The target is a late embryogenesis abundant protein from Flavobacteriales, possibly just one domain of it.

Target sequence: MKNLKYIAIGLGSFLGIRYLLSLKRAGEKVVIKVSGQRDQITAQGISIRIHYNIQNPTRATIKMTPPLIKLSSGGQLLASSTMQEVEIPSSVKDAKGRIIMNAFAETGNITTKILVPWLSVVAISPQLLTRLQSNDPADKVKIDIETFTQLFTMAGDYPYQEKTSVSL

Starting nanobody, numbered sequentially along the chain: QVQLQESGGGLVQAGGSLRLSCAASGSIFILDIMGWYRQAPGKLRELVAAITSNGNTKYADSVKGRFTISRDNAKNTVYLQMNSLKAEDTAVYYCNALRIVNNRILLYWGQGTQVTVSS

A model of the two together, with the target as the first chain:
Amino acid sequence: MKNLKYIAIGLGSFLGIRYLLSLKRAGEKVVIKVSGQRDQITAQGISIRIHYNIQNPTRATIKMTPPLIKLSSGGQLLASSTMQEVEIPSSVKDAKGRIIMNAFAETGNITTKILVPWLSVVAISPQLLTRLQSNDPADKVKIDIETFTQLFTMAGDYPYQEKTSVSL
Amino acid sequence: QVQLQESGGGLVQAGGSLRLSCAASGSIFILDIMGWYRQAPGKLRELVAAITSNGNTKYADSVKGRFTISRDNAKNTVYLQMNSLKAEDTAVYYCNALRIVNNRILLYWGQGTQVTVSS
């Protein structure tokens, strides 16, 4: 109830406007740290392990939908063109399933795995198969990781997208 | 060693059909993915169709509904039924296969078979 009380007090003043602007900039300042590596080569495909740390660097509480991941290389989709949800263990969620990120909170290091089917790889090129299994640094493949979520703040609701490239 | 041998290419009139075959010899193992690529003069080699050992398929958009890939795992043979052929289907067609062994992928190519579609 304190958060609702402070919001109500601020809405009628110049300080209320500055608080609302701070909440809007919090959405623009959400920090998503992403890294990835090869995990396992299997008969079905190559699994890629992706590490996330999502940070709320602000004093305001932010809610977000569970993030979705899309992988690509050279502008072409690697996974089966479906986005995959990122599981965030031990997250506190509201009744709608939105993840609650308190002031200055972070998720810590979270790990998810994405299977890239061999059929998706060969549809791009057979040479990509060789490079993805190679340990030679010259054969590393640039993979684009796109992360999608919806942020919910007192100043408004925003779609959020982050694109990060890793070398595998 | 595994060797891939294509057959069934040739000259055909537009609107006609051809059936390509590719037999893998020198392997007692089922190949995990087999497929067909094609290359026209002055163009890059492109996927036509691929099929996994358990029957999942992928087709290039340009051939969907006209071409059908199938395989016989007991014979280590892949087939490409090409119907409603067009002049733009003219190319050298290459058989391709891969085998996944532990954490490595072994890639095999055939020598290619010419398909020519006359108008």

All the structures and binding effects described here come from computer prediction, and none has been measured at the bench.

## Positions 56 and 57

What happens when the binder's CDR2 takes the swaps N56F and T57M? The mutant is a poorer predicted binder than the starting design. Two small polar side chains become larger, greasier ones, but neither design can be placed reliably on the target, so there are no contacts to explain the difference. The start remains the running best.

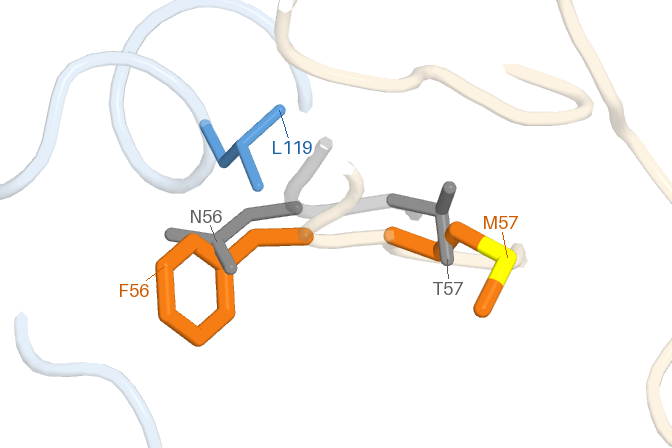
N56F and T57M near the target's L119, with old side chains in gray, new ones in orange and target residues in blue. Only one of the repeated predictions is pictured each time, with dashes for its possible hydrogen bonds; the text follows the consensus of the predictions, so the two can differ.

## Position 100

How does I100V, in CDR3, compare? It gives a better predicted binder and becomes the running best. Where the start had no dependable placement, V100 now rests against the target's T42, A43 and W118, between a strand and a helix. Valine keeps isoleucine's branched, nonpolar character with one carbon fewer, which may let the loop settle into a tight space.

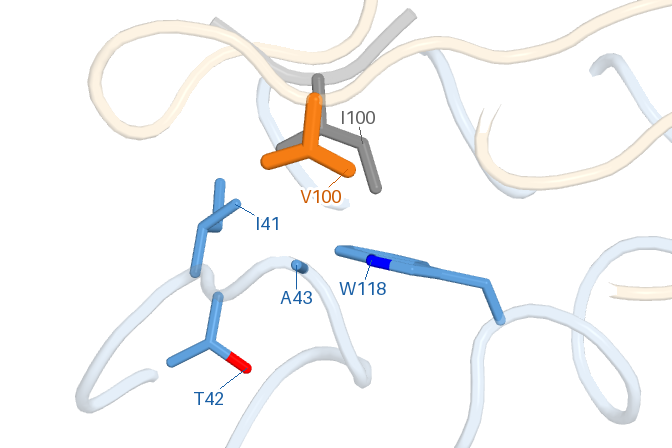
I100V with the target's I41, T42, A43 and W118.

## Positions 58 and 98

What do K58M in CDR2 and L98I in CDR3 do together? This mutant is a much poorer predicted binder, and V100 stays the only swap carried forward. The binder's K58 lay against the target's L119 and A123, and its L98 against W118 and L129, all helical residues. Now the pose is uncertain. Either the lost charge at 58 or the shifted branch at 98 could be responsible.

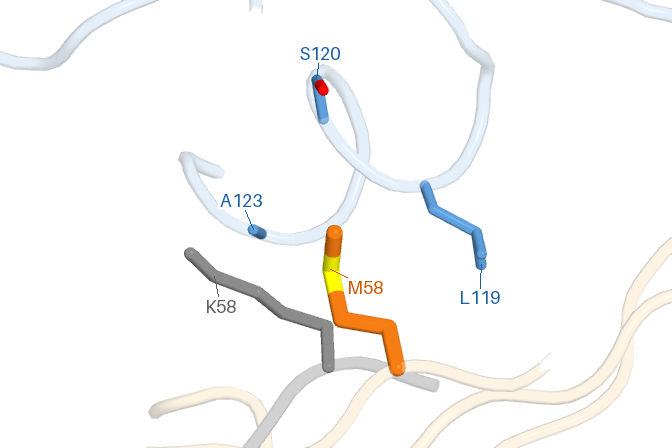
K58M with the target's L119, S120 and A123.

## Positions 100 and 104

Suppose CDR3 takes V100L and R104Y: what then? The result is a far poorer predicted binder, with no trustworthy placement. V100 had nestled against the target's T42, A43 and W118, while R104 only grazed I41 and Q133. Leucine may be too long for the space valine fills, but the simultaneous exchange of a charge for an aromatic ring prevents a firm conclusion.

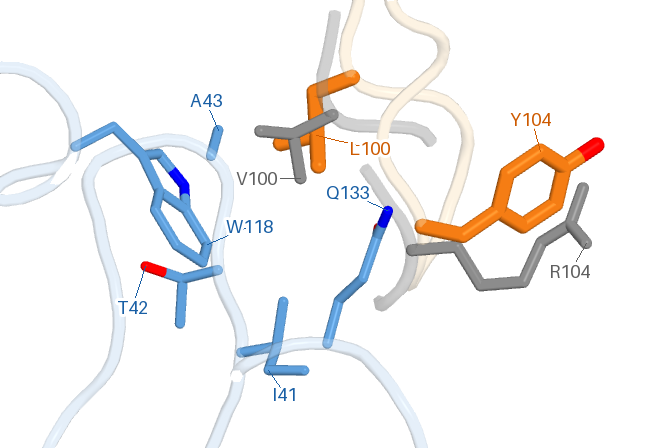
V100L and R104Y with the target's I41, T42, A43, W118 and Q133.

## Positions 98 and 107

How do two aromatic swaps in CDR3, L98Y and L107F, fare? They make a much poorer predicted binder. L98 sat against the target's W118 and L129, and L107 brushed P126, L129 and T130; the mutant has no clear position on the target. Both leucines neighbour L129, so rigid rings may crowd that spot, though one alone could be enough.

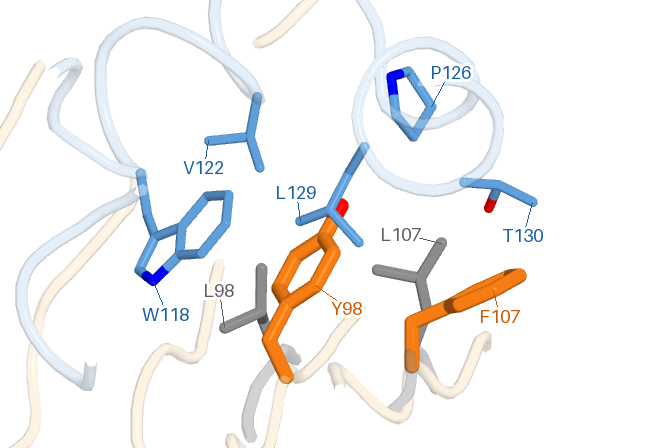
L98Y and L107F with the target's W118, V122, P126, L129 and T130.

## Position 107

And what of L107I alone? The mutant is a better predicted binder, so the running best now carries V100 and I107. Leucine only skimmed the target's P126, L129 and T130, whereas isoleucine presses against L129, and the binder's I105 gives up its own contact with that residue. The two side chains are the same size, which suggests that branching nearer the backbone presents the nonpolar surface more favorably.

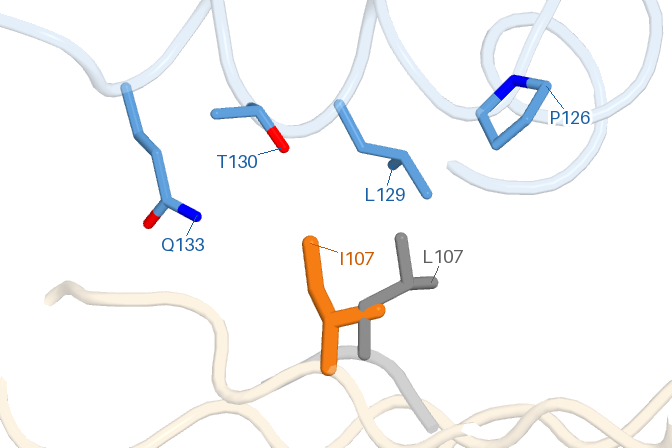
L107I with the target's P126, L129, T130 and Q133.

## Positions 56 and 100

What follows from pairing N56L in CDR2 with V100I in CDR3? A poorer predicted binder, which is set aside. Position 56 hardly reaches the target's L119 as either asparagine or leucine. In the running best, V100 meets the target's I41, T42, A43 and W118, while I100 keeps only A43 and W118. Losing the strand residues fits the earlier preference for valine, although N56L may contribute.

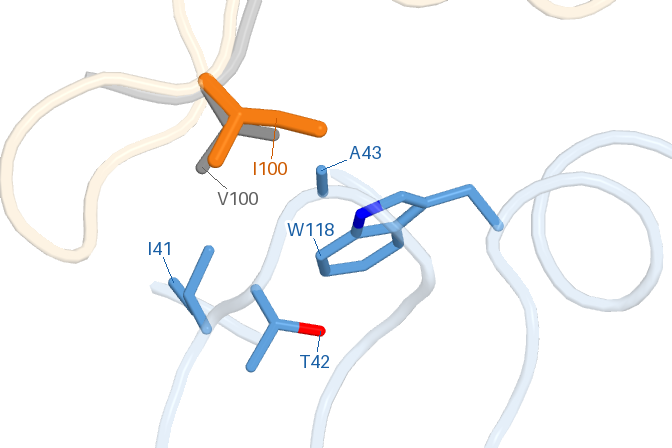
V100I with the target's I41, T42, A43 and W118.

## Proline at 107

What does I107P do in CDR3? It leaves a far poorer predicted binder. I107 leaned on the target's L129, and with proline the binder cannot be located with any certainty. Proline has less reach, restricts the backbone and lacks an amide hydrogen, so it may both remove the contact and distort the end of the loop.

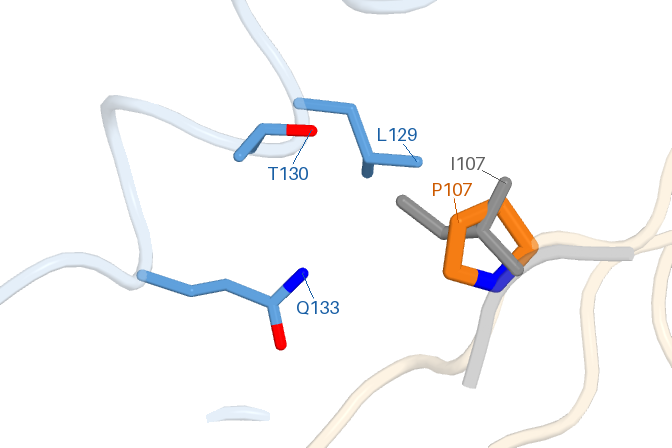
I107P with the target's L129, T130 and Q133.

## Position 98

How does the binder respond to L98V, also in CDR3? It becomes a much poorer predicted binder. L98 rests on the target's L129 in the running best, but the valine mutant finds no convincing pose. The shorter side chain may fall short of the helix. Isoleucine and tyrosine also fared badly here, albeit alongside other swaps, so leucine's particular length and shape seem to matter.

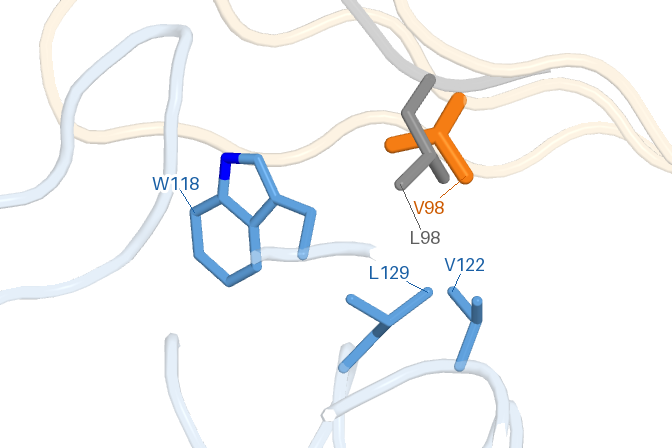
L98V with the target's W118, V122 and L129.

## Positions 100 and 107

What about V100T with I107V, both in CDR3? Together they yield a far poorer predicted binder. T100 still lies against the target's T42 and A43 and adds a hydrogen bond to the A43 backbone, but loses valine's contacts with I41 and W118. V107 only grazes L129, which I107 met squarely. The new bond apparently cannot repay the lost nonpolar contact, though the cost cannot be divided between the swaps.

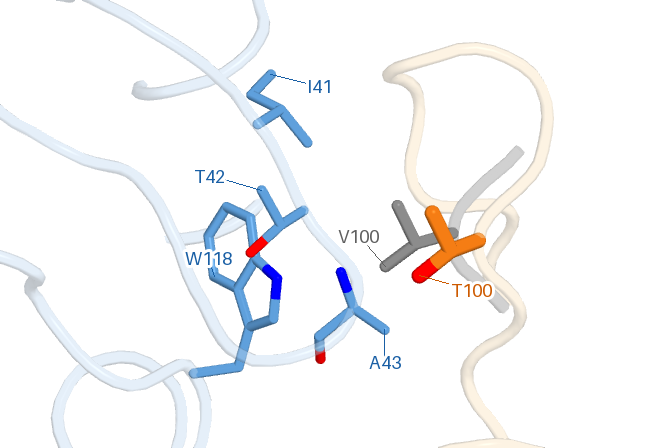
V100T with the target's I41, T42, A43 and W118.

## Position 103

What is the effect of N103I in CDR3? The mutant is a much poorer predicted binder. N103 lay against the target's strand residue I41 and formed a hydrogen bond to its backbone; with isoleucine, the placement becomes unreliable. A hydrocarbon side chain cannot replace an amide's hydrogen bonding, and it may also suit a turn in the loop less well than asparagine.

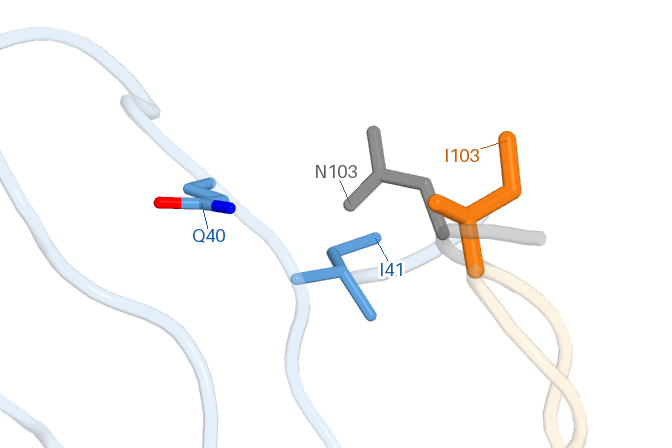
N103I with the target's Q40 and I41.

## Positions 50 and 104

Where do A50S in CDR2 and R104D in CDR3 lead? To a far poorer predicted binder without a settled pose. A50 only brushed the target's L119 and V122, and R104 was similarly peripheral at I41 and Q133. Such light contacts do not explain so large a drop. A hydroxyl beside nonpolar residues or the reversed charge could each play a part.

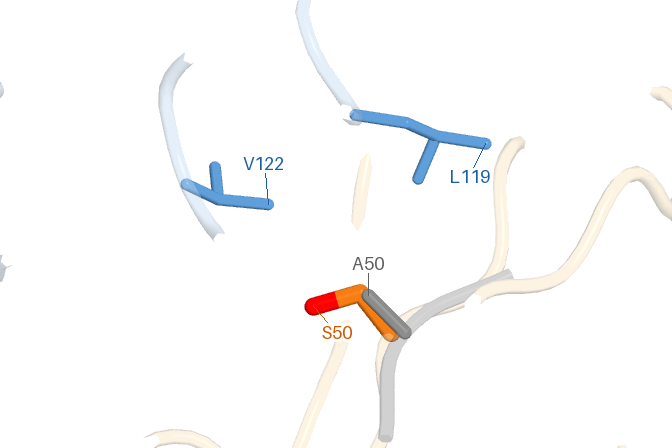
A50S with the target's L119 and V122.

## Position 104

What if R104F is the only swap? That mutant is a poorer predicted binder. F104 skims the target's I41 and Q133 just as arginine did, so the ring gains nothing evident. Meanwhile the binder's neighbouring N103 no longer nestles against I41. Position 104 may therefore matter through the way it holds CDR3 more than through its own contacts.

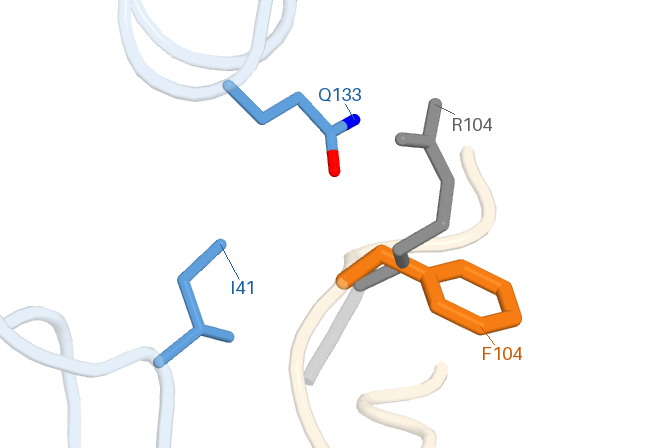
R104F with the target's I41 and Q133.

## Positions 32 and 105

How does D32P in CDR1 combine with I105E in CDR3? The pair makes a much poorer predicted binder, whose position on the target is unresolved. D32 had only a glancing contact with the target's A43, but I105 lay against W118 and Q133, with a hydrogen bond from its backbone to Q133. Burying a charge beside tryptophan is plausibly costly, though proline could also be reshaping CDR1.

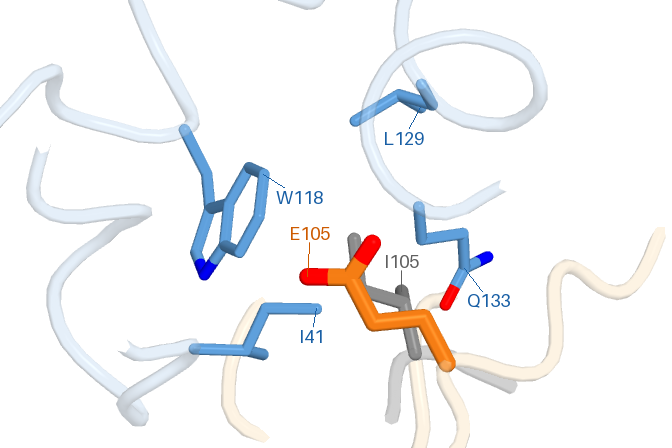
I105E, with the mutant laid onto the earlier design's pose, beside the target's I41, W118, L129 and Q133.

## Threonine at 107

What changes with I107T in CDR3? The mutant is a poorer predicted binder. Threonine branches like isoleucine but is shorter and polar, and it scarcely reaches the target's L129. The binder's I105 regains contact with L129, without making up the difference. Branching alone seems insufficient at 107, where length and nonpolar surface probably count too.

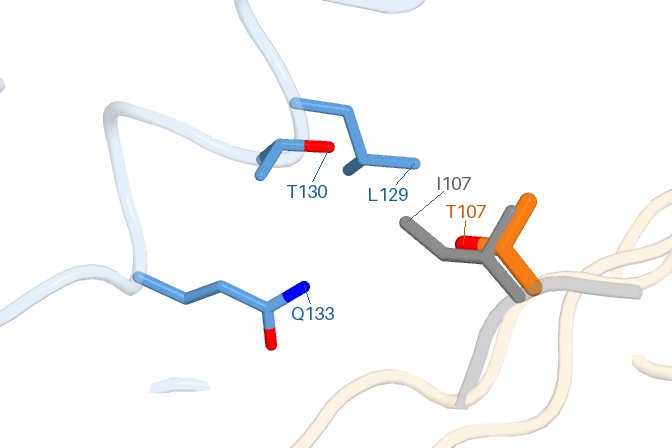
I107T with the target's L129, T130 and Q133.

## Position 58

What does K58G do to CDR2's part in the interface? It produces a far poorer predicted binder, with no dependable pose. Lysine lay along the target's L119 and A123, and its long carbon stem suits such nonpolar neighbours. Glycine offers no side chain and may loosen the backbone. Methionine also has length and fared badly, so the charged tip could matter, but that mutant carried L98I as well.

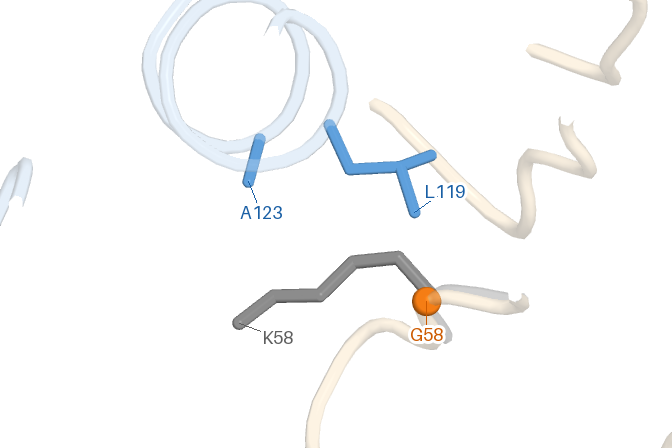
K58G with the target's L119 and A123.

## Position 33

How does I33Y in CDR1 turn out? It is a much poorer predicted binder. I33 sat against the target's W118, whereas Y33 lies against L119 and V122, elsewhere on the same helix. The ring may be too large for isoleucine's place, and its new partners apparently do not compensate for W118. The running best still differs from the start only by V100 and I107.

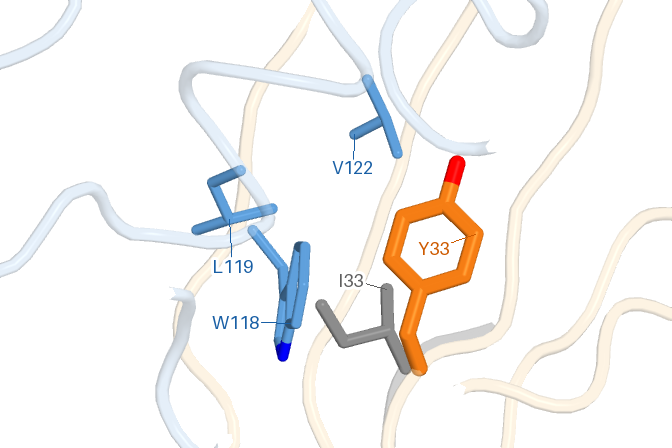
I33Y with the target's W118, L119 and V122.

## Positions 58 and 105

What comes of K58R in CDR2 with I105L in CDR3? This mutant is a better predicted binder and takes over as the running best. R58 keeps lysine's length, charge and contacts with the target's L119 and A123. L105 retains W118 and the backbone hydrogen bond to Q133, trading its close fit against Q133 for one against L129. Elsewhere, the binder's D32 settles onto the target's A43, while N103 stops leaning on I41 but keeps its hydrogen bond. Leucine bridging two nonpolar residues is a plausible benefit, but neither swap is tested alone.

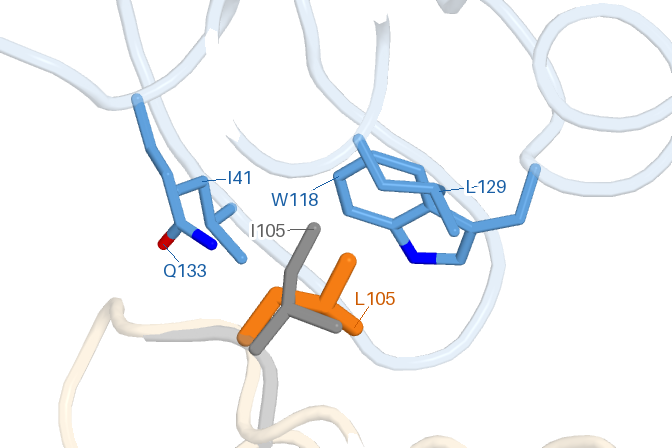
I105L with the target's I41, W118, L129 and Q133.

## What the target wants

The best design overall carries K58R, I100V, I105L and L107I. It is a far better predicted binder than the start, although the modelled interface is only moderately confident.

Final sequence: QVQLQESGGGLVQAGGSLRLSCAASGSIFILDIMGWYRQAPGKLRELVAAITSNGNTRYADSVKGRFTISRDNAKNTVYLQMNSLKAEDTAVYYCNALRVVNNRLLIYWGQGTQVTVSS

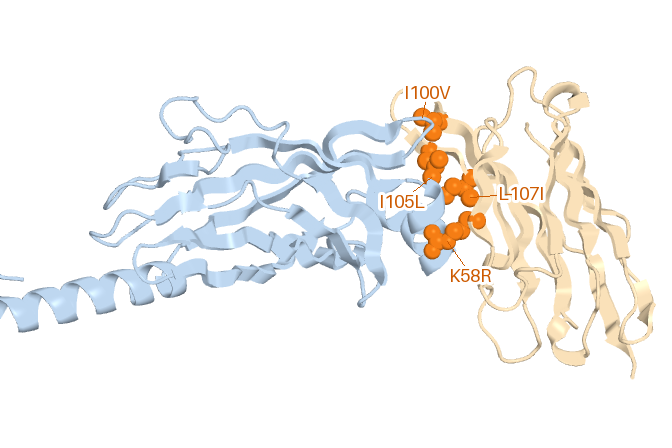
The whole final complex, with the target in pale blue, the binder in pale orange and the side chains that differ from the start as orange spheres.

The predictions favor covering the target's largely nonpolar helical surface with well-fitted aliphatic side chains. The binder's L98, L105 and I107 gather around the target's L129, while I33 and L105 meet W118. Position 58 appears to want a long, positively charged side chain across the target's L119 and A123. The binder's T52 also meets L119, and its framework contributes L47 against V122 and A123, and Y37 and W109 against P126, although those four positions are never varied.

Along the target's I41, T42 and A43, the predictions favor a compact valine at binder position 100 and an asparagine at 103 that bonds to the I41 backbone, with D32 beside A43. The binder's R104 is worth keeping despite its slight contact.

They disfavor a large ring at 33 or 104, a shorter side chain at 98, glycine at 58, isoleucine in place of N103, and proline or threonine at 107. Paired swaps add less certain warnings against rings at 98 and 107, a hydroxyl at 100 and a negative charge at 104 or 105. Every gain in predicted binding comes from conservative swaps that keep a side chain's chemistry and adjust its shape.